Q: The target is a Rap1a immunity protein domain-containing protein from Rhizobium.

Target sequence: MGPVMAILLLVGAVPVQAQQSDIWRMSNQQLLEALKGDAAPEITNPELRRQISYERGAAYVAGVADATDGKTWCIEGGVLIHELTDRVFSHLQTLAPEALPQNAAISVSAALSKSFPCKEK

Starting minibinder sequence: GAEELEKELAELAESFRANSGNKAILKQVEKKADELIEKVAKSELSEEDKKAYRDFLRLIRKRAAQLQKQ

This is the structural model for those sequences.
Amino acid sequence: MGPVMAILLLVGAVPVQAQQSDIWRMSNQQLLEALKGDAAPEITNPELRRQISYERGAAYVAGVADATDGKTWCIEGGVLIHELTDRVFSHLQTLAPEALPQNAAISVSAALSKSFPCKEK
Amino acid sequence: GAEELEKELAELAESFRANSGNKAILKQVEKKADELIEKVAKSELSEEDKKAYRDFLRLIRKRAAQLQKQ
């Protein structure tokens, strides 16, 4: 009775490879560079480079703010996006170098919570 | 020319930033972004710049639409 070798080649190994997933995730340093105007080096026009860089960073901040609105930060009435980005930028500038490679979403949320705390229960 | 197109993009970005609370102006920003997308496609810009400017204009258009709903 010979050994029965069941070669079960499961093709179910969908590549777990996160293709360009890291392109849309930002570290604290990447967000800081974006808000400073330094994150669009492919743009040759320096004025547009700064503007495009800032709008990428502002869009990231707005996404985090929208996802956490009323949960970890609160505001009565409207708020302008530059008010949010100014608070985030200030917070990012206080980070230790060891924190700069970390995910920016936590820092954004912390900055918004500090500047716009939710009302006590 | 390309310089004039780039000036129009910069002016649109400034108008968007300065008027993020004004729904009427944000609607104008959307319309202008659509016009500039077409101008970028027809321009003499490099293919890399065309892609970057198109992506930028689409971002502004999306954000302007989102802000109008707030």

A: Every structure and effect on binding here is a computed prediction, presumably a reasonable guess, but not a measurement.

Q: Could glutamate in place of Ala10 cost the binder some of its grip on the target?

A: Yes, the predicted grip loosens greatly. Ala10, on the binder's first helix, just grazes the target's Glu47, Leu48 and Gln51, and with glutamate there no reliable complex emerges. A longer, acidic side chain may crowd this spot and repel Glu47. The starting design remains the template, the best design so far, on which the next round builds.

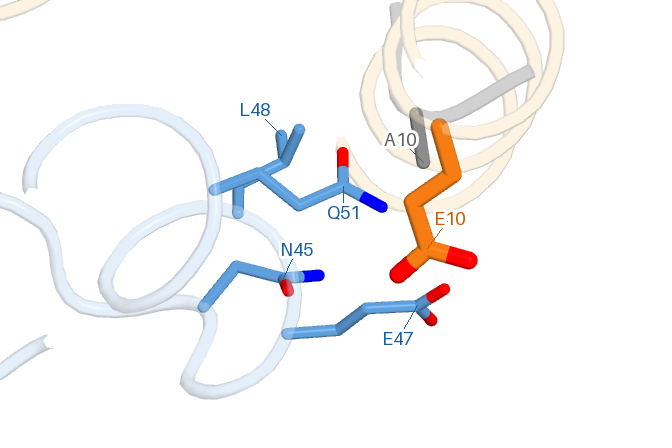
Glutamate (orange) in place of Ala10 (gray), laid onto the template's pose, with target residues Asn45, Glu47, Leu48 and Gln51 in blue. Each close-up shows one of several predicted models, with close polar atoms joined by dashes; the discussion ignores those that don't recur across predictions.

Q: What's the likely effect of asparagine in place of Glu6?

A: Likely a large loss in binding. Glu6, on the first helix, hydrogen-bonds to the target's Asn45 and rests against it and Leu48. The variant cannot be placed on the target with confidence. Asparagine is shorter and neutral, so either reach or charge could be what is missing.

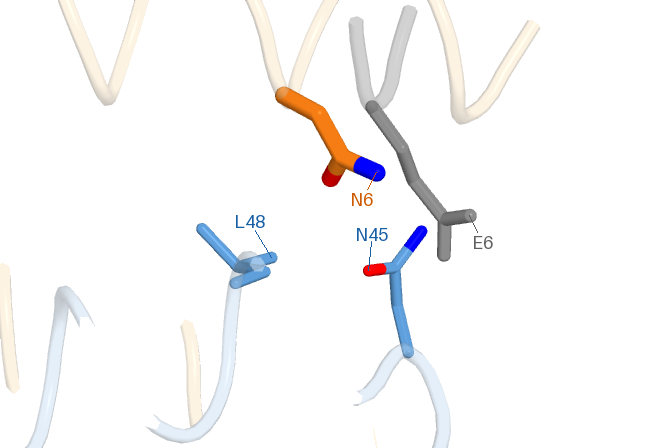
Asparagine in place of Glu6, with the target's Asn45 and Leu48.

Q: Gain, loss or no change from tyrosine in place of Ala13?

A: A predicted gain. Alanine at this first-helix position meets only the target's Gln51. Tyrosine lies against both Gln51 and Glu55 and hydrogen-bonds to Glu55, so its broad ring and hydroxyl plausibly account for the benefit. The binder's Phe56 and Glu14 also pick up contacts with Gln51, although Glu14 now sits near the like charge of the target's Glu47. Tyr13 joins the template.

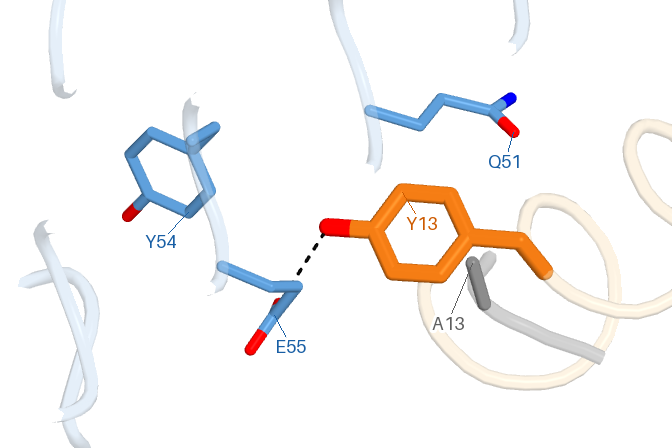
Tyrosine in place of Ala13, with the target's Gln51, Tyr54 and Glu55.

Q: Relative to the template, would lysine in place of Leu59 be expected to raise or lower binding?

A: Lower it, most likely, and by a lot. Leu59, on the third helix, leans on the target's Glu55. Lysine might seem a natural partner for that acid, yet the variant has no dependable bound arrangement. Perhaps leucine's branched, nonpolar shape supplies packing that a flexible, charged chain cannot. Leu59 stays.

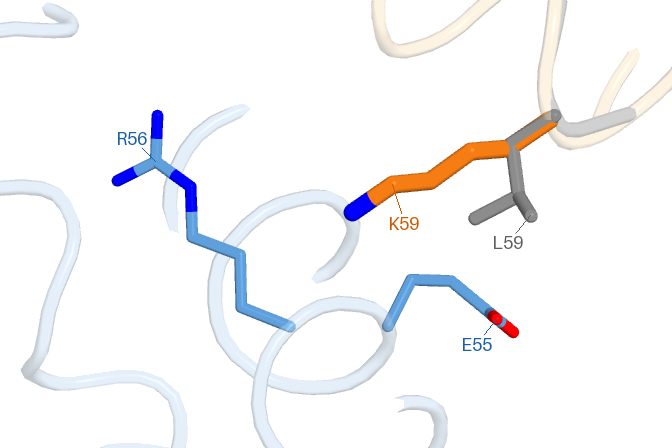
Lysine in place of Leu59, laid onto the template's pose, with the target's Glu55 and Arg56.

Q: Should lysine in place of Glu14 be considered a gain-of-binding variant?

A: Yes, it is predicted to gain binding. Glu14, on the first helix, hydrogen-bonds to the target's Gln51 but holds a negative charge close to Glu47. Lysine gives up that hydrogen bond and forms a salt bridge with Glu47. Turning repulsion into attraction probably outweighs the lost bond, and Lys14 is carried forward alongside Tyr13.

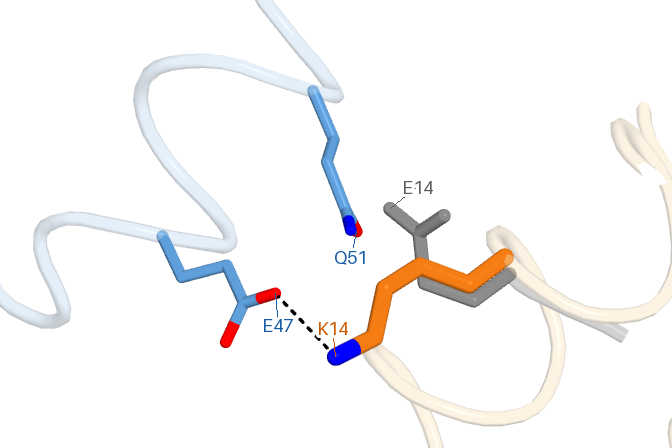
Lysine in place of Glu14, with the target's Glu47 and Gln51.

Q: Could threonine in place of Ala10 weaken the binder's grip?

A: No, the modelled grip stays about as before. In this template Ala10 nestles against the target's Glu47 and Leu48, and its backbone hydrogen-bonds to Gln51. Threonine retains only the Glu47 contact. A modestly larger side chain seems tolerable here but offers no advantage, so the template keeps alanine.

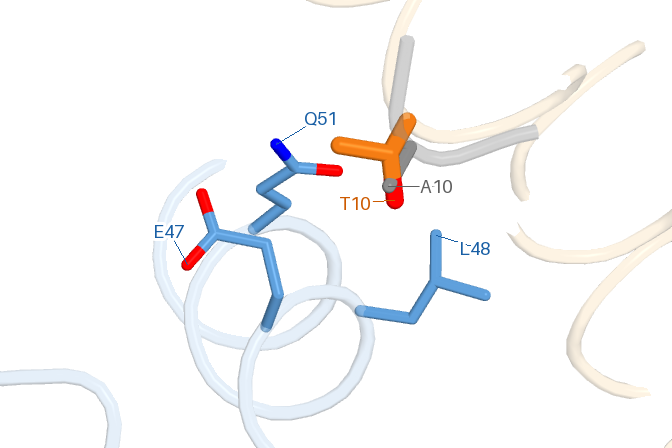
Threonine in place of Ala10, with the target's Glu47, Leu48 and Gln51.

Q: What's the likely effect of phenylalanine in place of Tyr13?

A: Likely a steep loss in binding. Phenylalanine keeps the ring but lacks the hydroxyl, so it cannot reproduce tyrosine's hydrogen bond to the target's Glu55. No trustworthy complex is predicted, which suggests that a purely nonpolar ring suits the polar surface of Gln51 and Glu55 poorly.

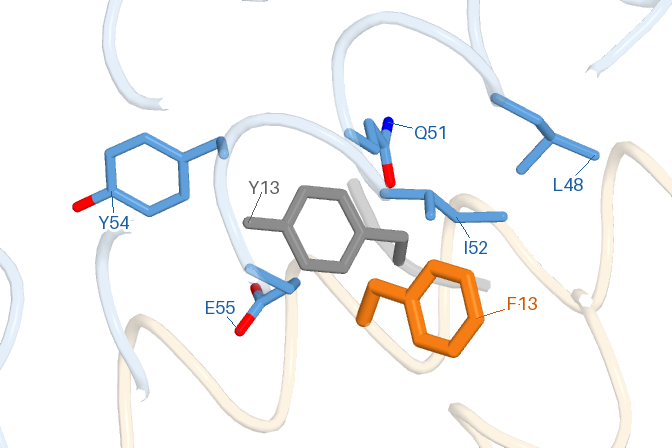
Phenylalanine in place of Tyr13, with the target's Leu48, Gln51, Ile52, Tyr54 and Glu55.

Q: Gain, loss or no change from valine in place of Tyr13?

A: A large predicted loss, with the binder's position on the target left uncertain. Valine is presumably too short to span the target's Gln51 and Glu55 as tyrosine does, and its side chain cannot hydrogen-bond. Branching next to the backbone also tends to disfavor a helix. Tyr13 stays.

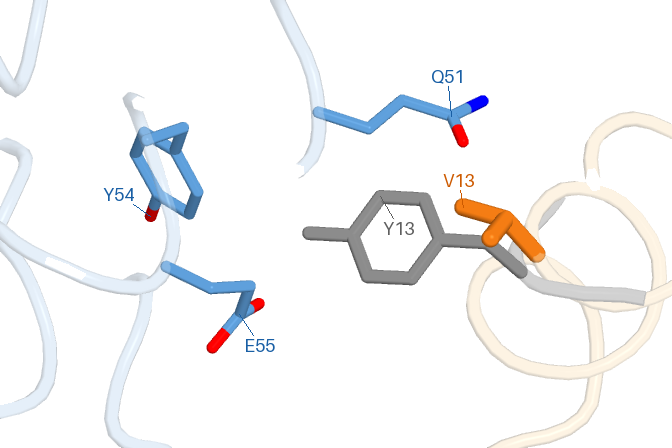
Valine in place of Tyr13, laid onto the template's pose, with the target's Gln51, Tyr54 and Glu55.

Q: Would arginine in place of Ala52 be expected to raise or lower binding relative to the template?

A: Neither; it would likely leave binding about unchanged. Ala52, on the third helix, hardly reaches the target's Ile43 and Arg56. Arginine lies along Glu42 and Ile43 and forms a salt bridge with Glu42, but it also approaches the positive Arg56. Elsewhere, the binder's Glu11 nears the target's Glu47, and Glu6 loses its hydrogen bond to the target's Asn45. The benefits and costs may cancel, and the replacement is not kept.

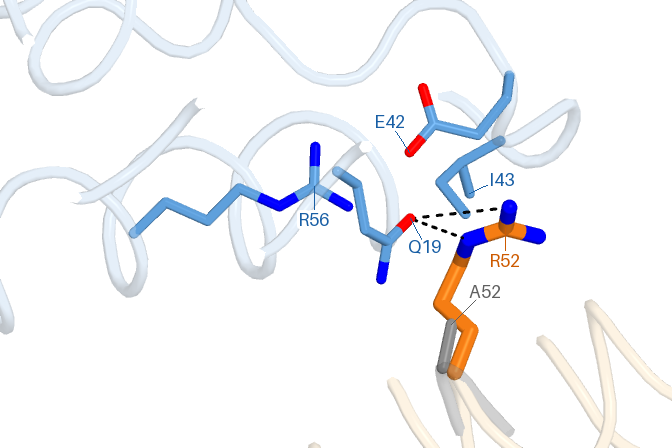
Arginine in place of Ala52, with the old binder laid onto the new pose and the target's Gln19, Glu42, Ile43 and Arg56 drawn.

Q: Should glycine in place of Ala10 count as a gain-of-binding variant?

A: No, it is expected to lose much of its binding. Without alanine's methyl group, the packing against the target's Glu47 and Leu48 gives way to a faint brush with Leu48 and Gln51. That small group appears to fill useful space, and glycine's flexibility may also unsettle the first helix.

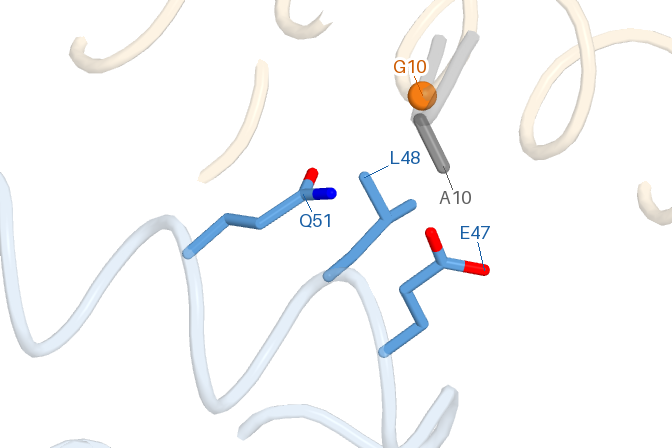
Glycine in place of Ala10, with the target's Glu47, Leu48 and Gln51.

Q: Could methionine in place of Glu6 cost the binder some grip?

A: Yes, the computed grip loosens sharply. Glutamate's contacts with the target's Asn45 and Leu48 give way to a variant with no convincing fit. Methionine is long and could in principle cover Leu48, so length alone seems insufficient. Like asparagine, it lacks the carboxylate, which may be the important feature.

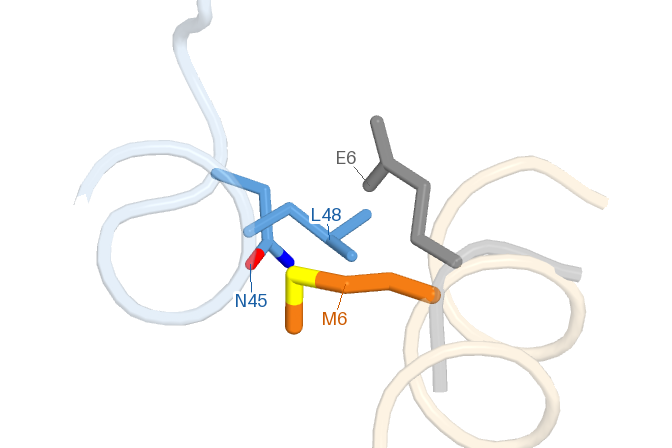
Methionine in place of Glu6, laid onto the template's pose, with the target's Asn45 and Leu48.

Q: What's the likely effect of leucine in place of Tyr13?

A: Likely a large loss, and the complex cannot be modelled with confidence. Leucine sits comfortably in helices, so helix preference is an unlikely cause. More probably it cannot replace tyrosine's flat surface against the target's Gln51 and Glu55, or the hydrogen bond to Glu55. The template is unchanged.

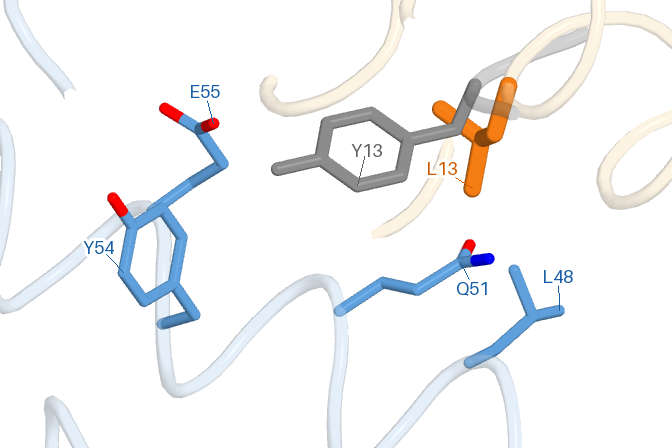
Leucine in place of Tyr13, laid onto the template's pose, with the target's Leu48, Gln51, Tyr54 and Glu55.

Q: Gain, loss or no change from valine in place of Asp49?

A: Gain, by the prediction. Asp49, on the third helix, only skims the target's Glu42, Ile43 and Thr44, whereas valine settles against Ile43. A nonpolar side chain probably suits that loop isoleucine better, and removing an acid near Glu42 may help too. The binder's Ser20 also meets the target's Leu80, while the hydrogen bonds from Glu6 to the target's Asn45 and from the Ala10 backbone to its Gln51 disappear. Val49 enters the template.

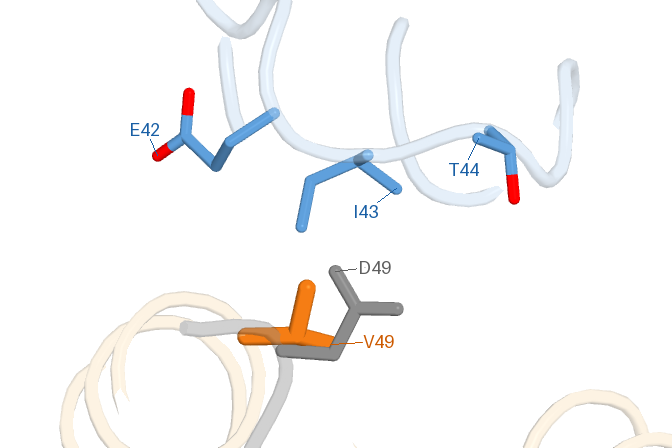
Valine in place of Asp49, with the target's Glu42, Ile43 and Thr44.

Q: Against this template, would tyrosine in place of Ala10 be expected to raise or lower binding?

A: Lower it greatly, most likely. Tyrosine keeps alanine's contacts with the target's Glu47 and Leu48 and adds a hydrogen bond to Glu47. However, the binder's Lys14 loses its salt bridge to that residue, and Glu6 and Arg17 part from the target's Asn45 and His82, respectively. The bulky ring seems to win its own contact at its neighbors' expense.

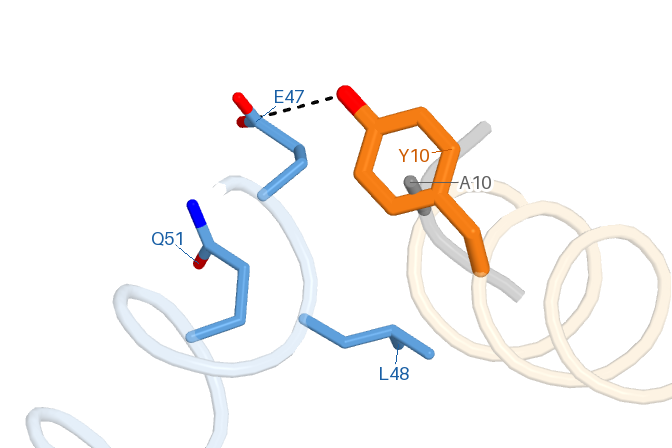
Tyrosine in place of Ala10, with the target's Glu47, Leu48 and Gln51.

Q: Should glutamine in place of Tyr13 be considered a gain-of-binding variant?

A: No, predicted binding falls a long way. Glutamine still touches the target's Gln51 and hydrogen-bonds to Glu55, but no longer packs against Glu55. The binder's Glu6, Ala10 and Arg17 lose contacts as well. Read beside the phenylalanine round, this suggests that the position needs the ring and the hydrogen bond together.

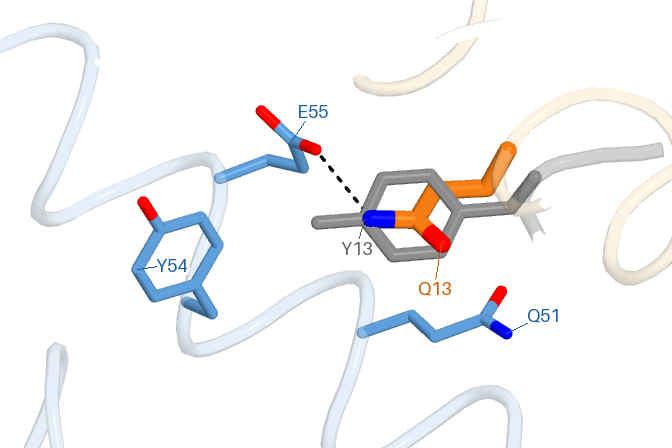
Glutamine in place of Tyr13, with the target's Gln51, Tyr54 and Glu55.

Q: Could histidine in place of Glu6 loosen the binder's hold?

A: Yes, the modelled hold is far weaker. Glu6 lies against the target's Asn45 and Leu48, while histidine keeps only Asn45. The binder's Ala10, Arg17 and Ser20 also slip off the target's Leu48, His82 and Leu80, respectively. This template already lacks the hydrogen bond to Asn45, so glutamate's advantage may lie in shape or charge; the contacts do not settle which.

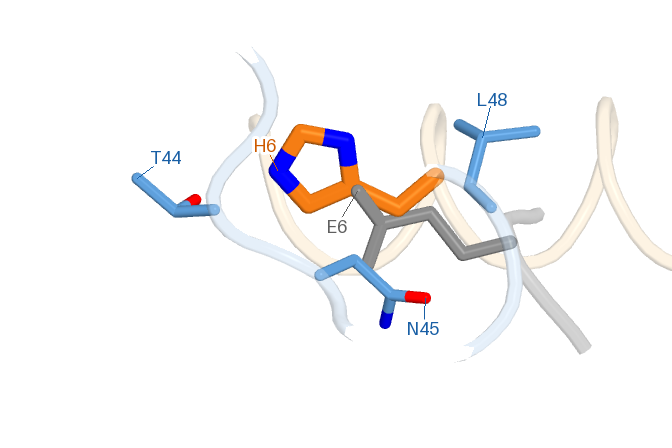
Histidine in place of Glu6, with the target's Thr44, Asn45 and Leu48.

Q: With Val49 now in the template, what's the likely effect of leucine in place of Tyr13?

A: Likely a large loss again. This time there is a complex to inspect, in which leucine touches the target's Gln51 but gives up both the packing and the hydrogen bond with Glu55. A new hydrogen bond from the binder's Arg17 to Gln51 apparently cannot compensate.

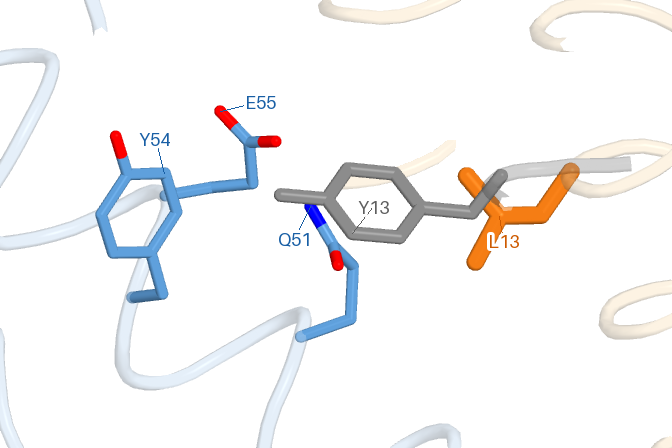
Leucine in place of Tyr13, with the target's Gln51, Tyr54 and Glu55.

Q: Gain, loss or no change from glutamate in place of Tyr13?

A: A heavy predicted loss. Glutamate rests on the target's Gln51 and hydrogen-bonds to it, but puts a negative charge beside Glu55, tyrosine's former partner. Repulsion probably adds to the cost of losing the ring. The binder's Arg17 also leaves the target's His82, and the template keeps tyrosine.

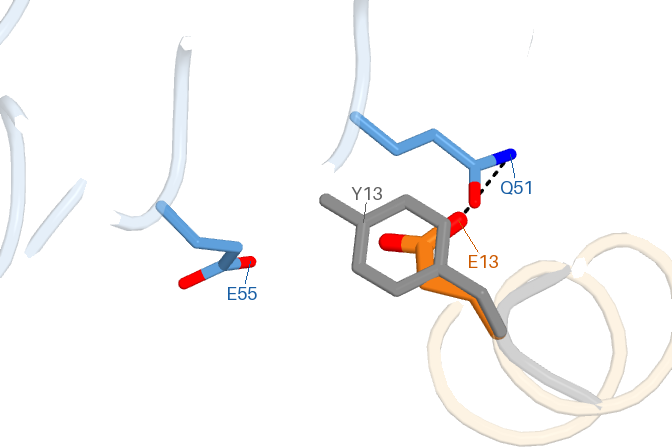
Glutamate in place of Tyr13, with the old binder laid onto the new pose and the target's Gln51 and Glu55 drawn.

Q: Relative to the template, would leucine in place of Arg17 be expected to raise or lower binding?

A: Lower it, most likely. Arg17 extends from the first helix to the target's His82, whereas leucine finds no lasting partner. The binder's Ser20, in the adjoining loop, also loses the target's Leu80. Arginine's reach may help hold this edge of the interface together, and it stays.

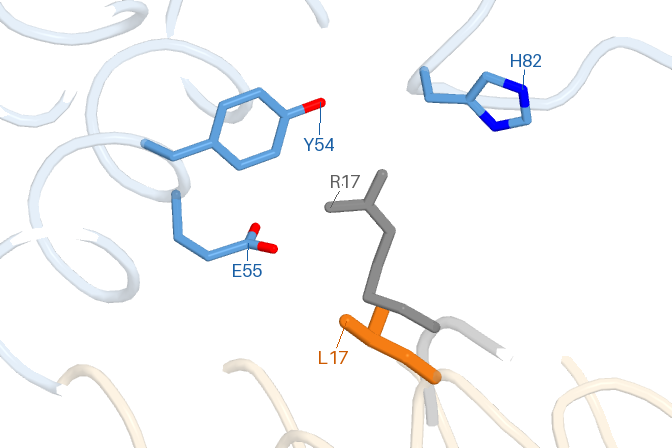
Leucine in place of Arg17, with the target's Tyr54, Glu55 and His82.

Q: Which design ranks best overall?

A: The one with tyrosine in place of Ala13, lysine in place of Glu14 and valine in place of Asp49. It is predicted to bind far better than the start, and its interface is modelled with confidence.

Its sequence: GAEELEKELAELYKSFRANSGNKAILKQVEKKADELIEKVAKSELSEEVKKAYRDFLRLIRKRAAQLQKQ

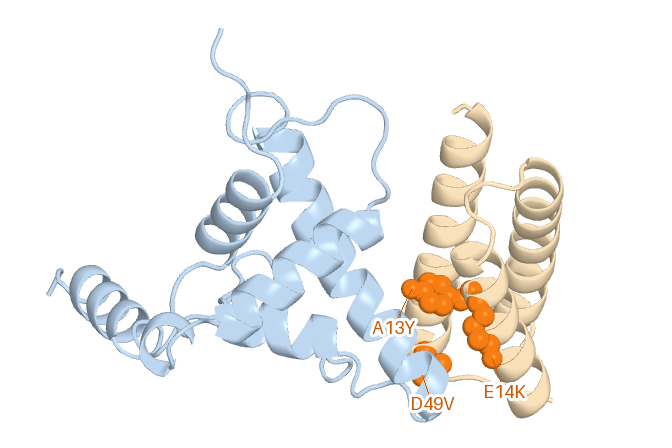
The whole final complex, with the target pale blue, the binder pale orange and the side chains that differ from the start as orange spheres.

Q: What does this target want from a binder?

A: On the first helix, the predictions favor tyrosine at position 13, covering the target's Gln51 and Glu55 and hydrogen-bonding to Glu55. They also favor lysine at 14 opposite the target's Glu47, glutamate at 6 against its Asn45 and Leu48, and a long arginine at 17 reaching its His82. Position 10 suits a small side chain, with alanine and threonine about equal.

On the third helix, they favor nonpolar packing, with valine at 49 on the target's Ile43 and leucine at 59 on its Glu55. The binder's Leu9, Tyr53 and Phe56 together cover the target's hydrophobic Ile43, Leu48 and Ile52, though no round tests them.

The predictions argue against acids facing the target's Glu47 or Glu55, glycine or a bulky ring at 10, and replacements at 13 that offer only part of tyrosine's chemistry. Opposite charge alone is no guarantee either: lysine at 59 is expected to hurt badly, and arginine at 52 makes a salt bridge with no predicted gain.